An exposed patch of carboxylates is an awkward surface to bind, because a partner must compensate for the water it strips from each charge. The site considered here, on a glutaredoxin from Spirochaetota, posed this problem, with acidic side chains lying among aromatic and aliphatic ones. All structures and binding effects described below were inferred by computation, not observed.

The target sequence was: MWGKKTKQPQGSPLESIPFTTVEGHQATQPLTVFALSTCGFCRRAITFLNDSGVAYRYVYMDKLDKPSQDAVRAYVKQTFHTMLSYPFLCIGEDDYLTGFIRASWEKELGNG

The starting binder, a nanobody, was: EVQLVESGGGLVQAGGSLRLSCVASGIDISDYRLAWYRQPPGNERDWVATIGRYTINYADSVKGRFTVSRDNAKNTLYLQMNSLEPEDTATYYCWDHRHGIWGQGTLVTVSS

Residues are numbered sequentially along each chain, not by an antibody scheme. Each mutant was made from the best design so far, the incumbent, and compared with it.

The edit Y54F removed the hydroxyl from binder Tyr54 in CDR2, which lay against target Ile91, Asp95, Leu97 and Glu108, hydrogen bonding to Glu108 and, through its backbone, to Asp95. The mutant showed reduced predicted binding. It could not be placed reliably on the target, but loss of the bond to Glu108 was a plausible cause.

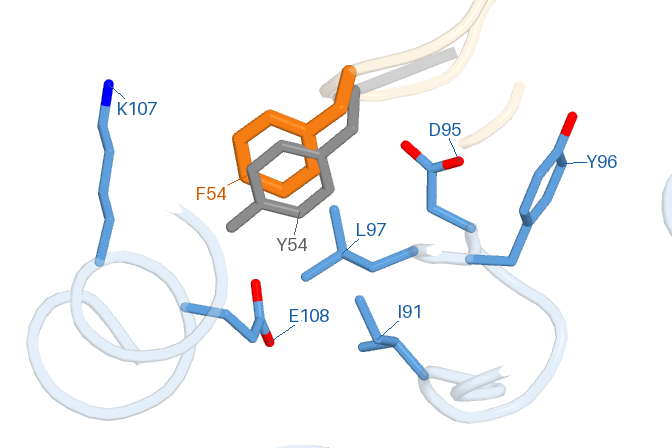
Y54F overlaid on the earlier pose, with the old side chain gray, the new one orange, and target residues including Leu97 and Glu108 blue. Each close-up shows one of several predicted models, with close polar atoms joined by dashes; the text follows the consensus of the predictions, so the two can differ.

In CDR3, R98N replaced binder Arg98, which formed a salt bridge with target Asp94. This mutant was predicted to be a weaker binder than the incumbent. Its contacts were uncertain, though a short, neutral amide could hardly have replaced the charge pair.

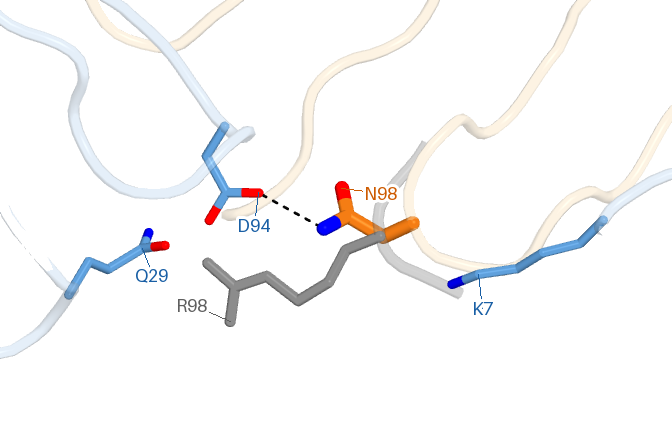
R98N with target Lys7, Gln29 and Asp94.

R53G removed the side chain of binder Arg53 in CDR2, which paired with target Glu108 while its backbone bonded to Asp95. The modelled hold on the target became looser. No dependable complex emerged; glycine presumably cost the salt bridge and made the loop more flexible.

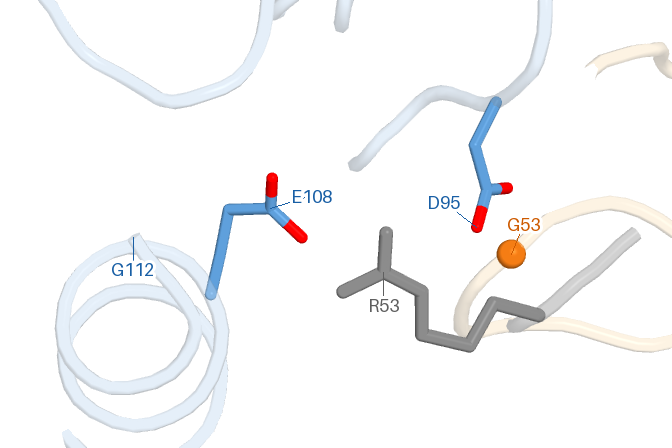
R53G with target Asp95, Glu108 and Gly112.

Binder Thr55 in CDR2 hydrogen bonded to target Asp95 and rested against it and Tyr96. After T55S, the nanobody was expected to bind more loosely. The new arrangement was unresolved, but since serine retains a hydroxyl, the missing methyl group may have supplied packing or oriented the bond.

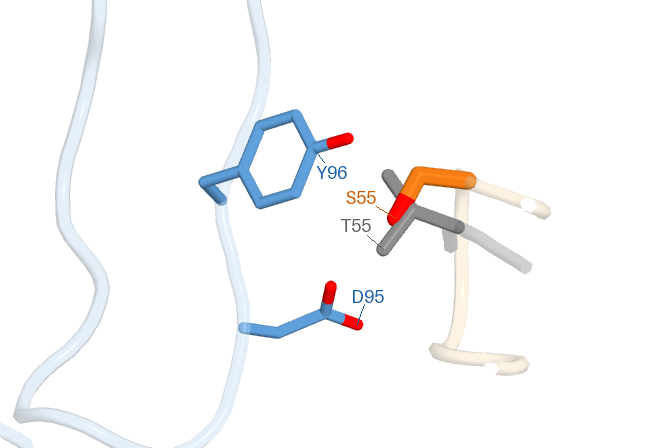
T55S with target Asp95 and Tyr96.

Binder Gly52, also in CDR2, only grazed target Asp94 and Asp95. With G52E, the nanobody ranked below the incumbent in predicted binding. Its position was uncertain, and crowding or repulsion by the aspartates may have been responsible.

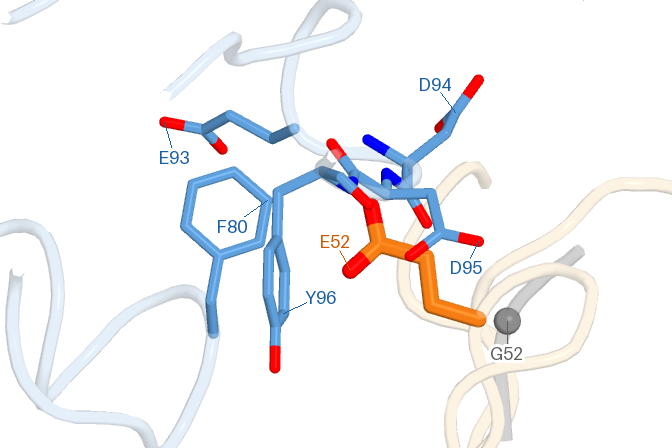
G52E overlaid on the earlier pose, with target Glu93, Asp94 and Asp95.

H97N replaced binder His97 in CDR3, which leaned on target Glu93 and hydrogen bonded to it. Computed binding worsened. No contacts could be assigned with confidence; asparagine perhaps lacked the reach or surface of the imidazole ring.

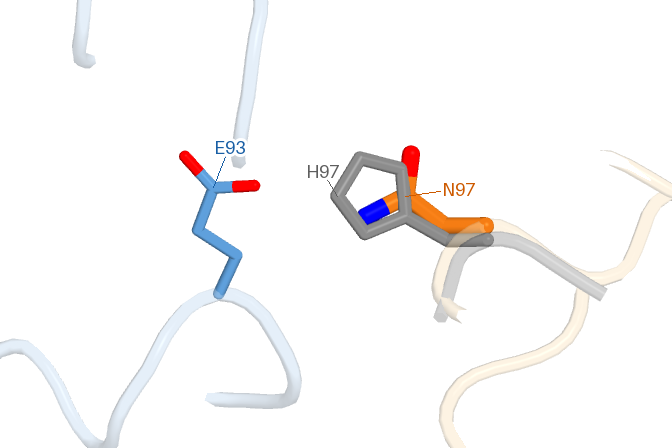
H97N with target Glu93.

G52H put an imidazole where binder Gly52 had skirted target Asp94 and Asp95. The mutant showed reduced binding in the prediction, leaving the starting design as incumbent. No reliable geometry was found, but histidine is not acidic, so bulk offered an explanation common to this edit and G52E.

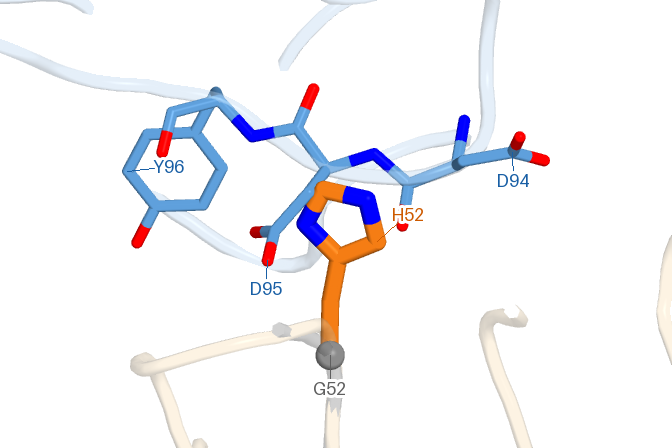
G52H overlaid on the earlier pose, with target Asp94, Asp95 and Tyr96.

G52A added a methyl group to the same binder glycine beside the target aspartates. The mutant was a stronger predicted binder and became the incumbent. Ala52 nestled against target Asp95, suggesting that it filled a small gap or steadied the loop. Binder Arg33 also rearranged, giving up its contacts with target Phe80 and its salt bridge to Asp95 for hydrogen bonds to the backbone of Thr79 and Glu93.

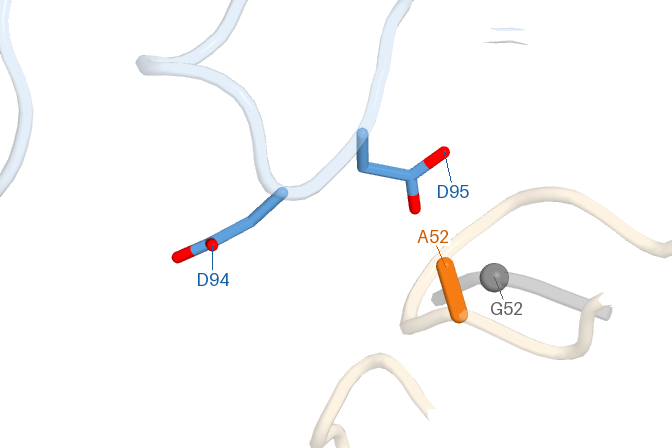
G52A with target Asp94 and Asp95.

On this background, Y54H exchanged the binder phenol that touched target Ile91 and Leu97 and bonded to Glu108 for an imidazole. The predicted hold became far looser. The complex was poorly defined; the smaller, more polar ring probably could not both cover the aliphatic residues and reach the carboxylate.

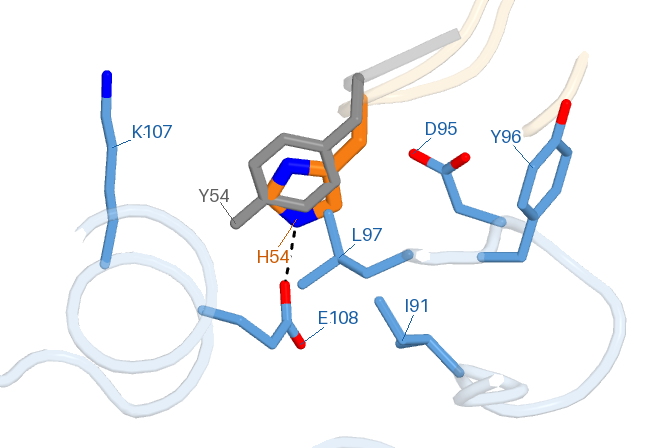
Y54H with target Ile91, Asp95, Leu97 and Glu108.

Binder Arg33 in CDR1 now lay along target Asp94 while bonding to the backbone of Thr79 and Glu93. After R33Q, the nanobody was expected to bind much more loosely. The new contacts were unclear, but glutamine likely lacked the length and positive charge suited to this acidic neighborhood.

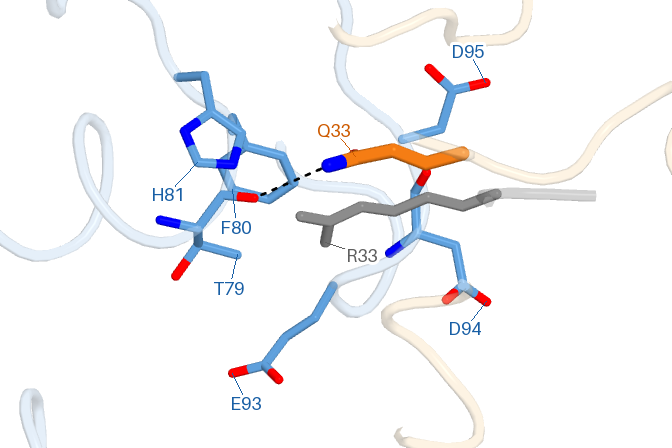
R33Q with target Thr79, Phe80, Glu93 and Asp94.

Y54N substituted a small amide for the binder tyrosine spanning target Ile91, Asp95, Leu97 and Glu108. With this edit, predicted binding ranked far below that of the incumbent. No trustworthy placement resulted. Together, the substitutions here suggested that both the ring and its hydroxyl mattered.

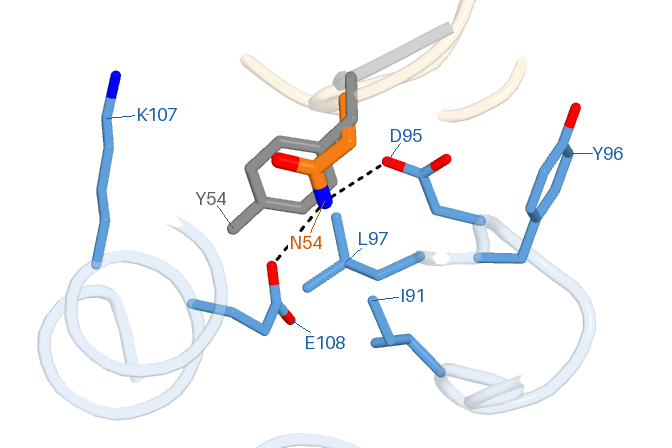
Y54N with target Ile91, Asp95, Leu97 and Glu108.

W95Y altered binder Trp95 in CDR3, which had no persistent contact with the target. Computed binding improved greatly, and the mutant, retaining Ala52, became the incumbent. Tyr95 made no persistent contact either, so the contacts did not explain the gain. An indirect effect on loop conformation was one possibility.

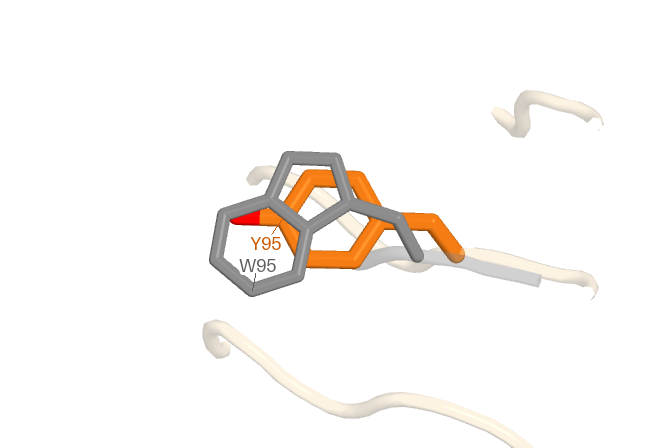
W95Y, with no target residue near enough to be drawn.

T50M lengthened binder Thr50 in CDR2, which only brushed target His81. The modelled hold became tighter, and the edit joined G52A and W95Y in the incumbent. Met50 settled against target Phe80 and His81, and binder Asn57 gained a hydrogen bond to the Phe80 backbone. The flexible thioether side chain probably reached aromatic surface that threonine could not.

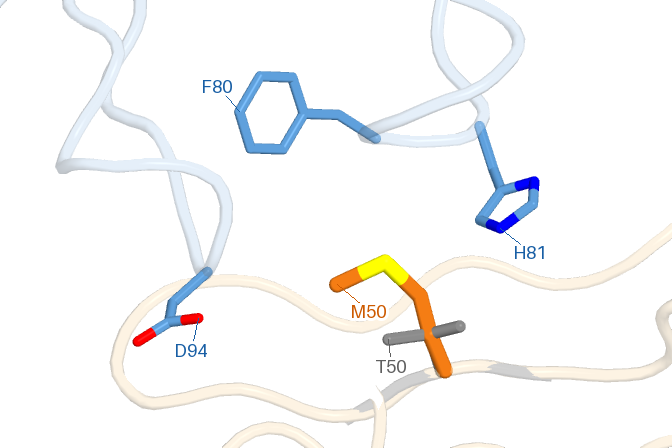
T50M with target Phe80, His81 and Asp94.

Binder Ala52 sat against target Asp95. After A52S added a hydroxyl, the nanobody was predicted to bind far more loosely. Yet Ser52 kept that contact and hydrogen bonded to Asp95, binder Arg33 gained a bond to target His81, and binder Arg53 no longer lay near the like charge of target Lys107. These seemingly favorable changes did not account for the loss. Desolvating a hydroxyl in a cramped space may have cost more than its bond returned.

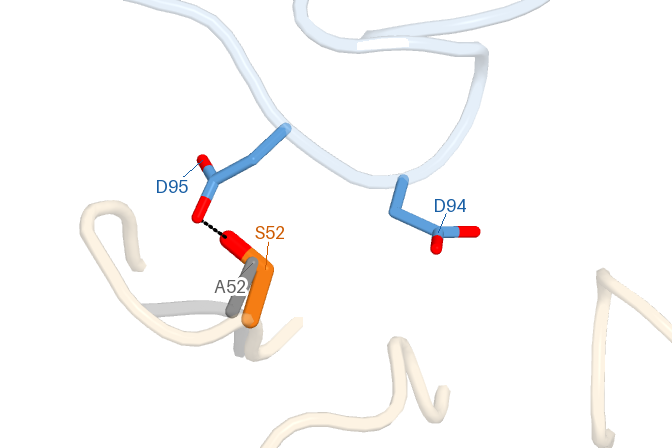
A52S with target Asp94 and Asp95.

N57F replaced binder Asn57 in CDR2, which touched target His81 and hydrogen bonded to Tyr96 and the Phe80 backbone. The mutant ranked far below the incumbent in computed binding. Its placement was doubtful, but a phenyl ring cannot make the amide's hydrogen bonds and may also have been too large.

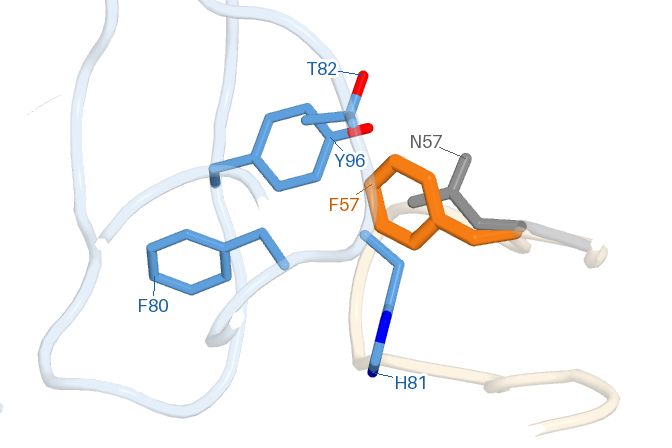
N57F overlaid on the earlier pose, with target Phe80, His81, Thr82 and Tyr96.

A52N introduced an amide where binder Ala52 met target Asp95. Predicted binding worsened sharply, and the incumbent stood. No well-defined complex was obtained, but the result fitted a space that accommodated little more than a methyl group.

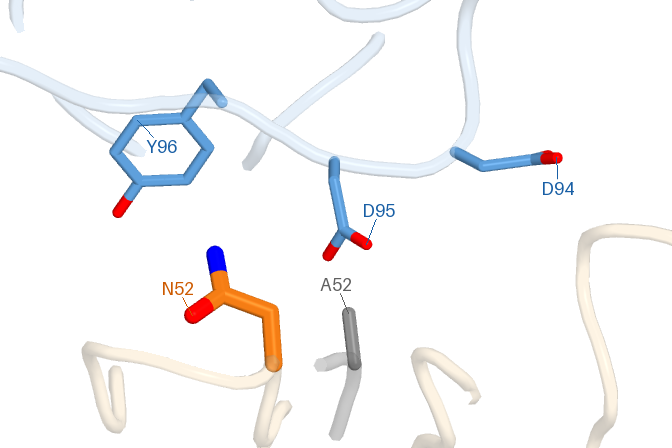
A52N with target Asp94, Asp95 and Tyr96.

The best design was therefore T50M/G52A/W95Y, which had a confidently modelled interface and far better predicted binding than the start.

Its sequence was: EVQLVESGGGLVQAGGSLRLSCVASGIDISDYRLAWYRQPPGNERDWVAMIARYTINYADSVKGRFTVSRDNAKNTLYLQMNSLEPEDTATYYCYDHRHGIWGQGTLVTVSS

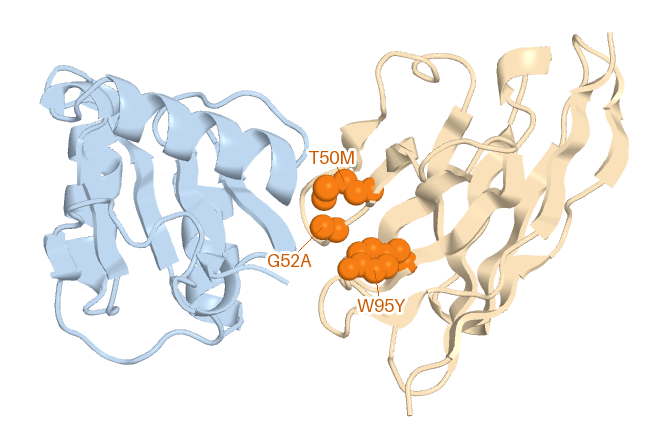
The whole final complex, with the target pale blue, the binder pale orange, and the side chains changed by T50M/G52A/W95Y as orange spheres.

The predictions favored a binder that met the target's acidic residues with well-placed hydrogen bond donors and positive charges: arginine at binder positions 33, 53 and 98, and histidine at 97. CDR2 carried much of the interface. There, Tyr54 combined nonpolar contact with a bond to target Glu108, Thr55 engaged target Asp95 and Tyr96, and Asn57 bridged target Phe80 and Tyr96. Among the residues tried, the binder did best with alanine at 52, methionine at 50 to reach target Phe80 and His81, and tyrosine at 95, for reasons the contacts left open. The predictions disfavored removing those positive charges, trimming the contact side chains, replacing the amide at 57 with a phenyl ring, and putting anything larger than alanine at 52, even when it added a hydrogen bond.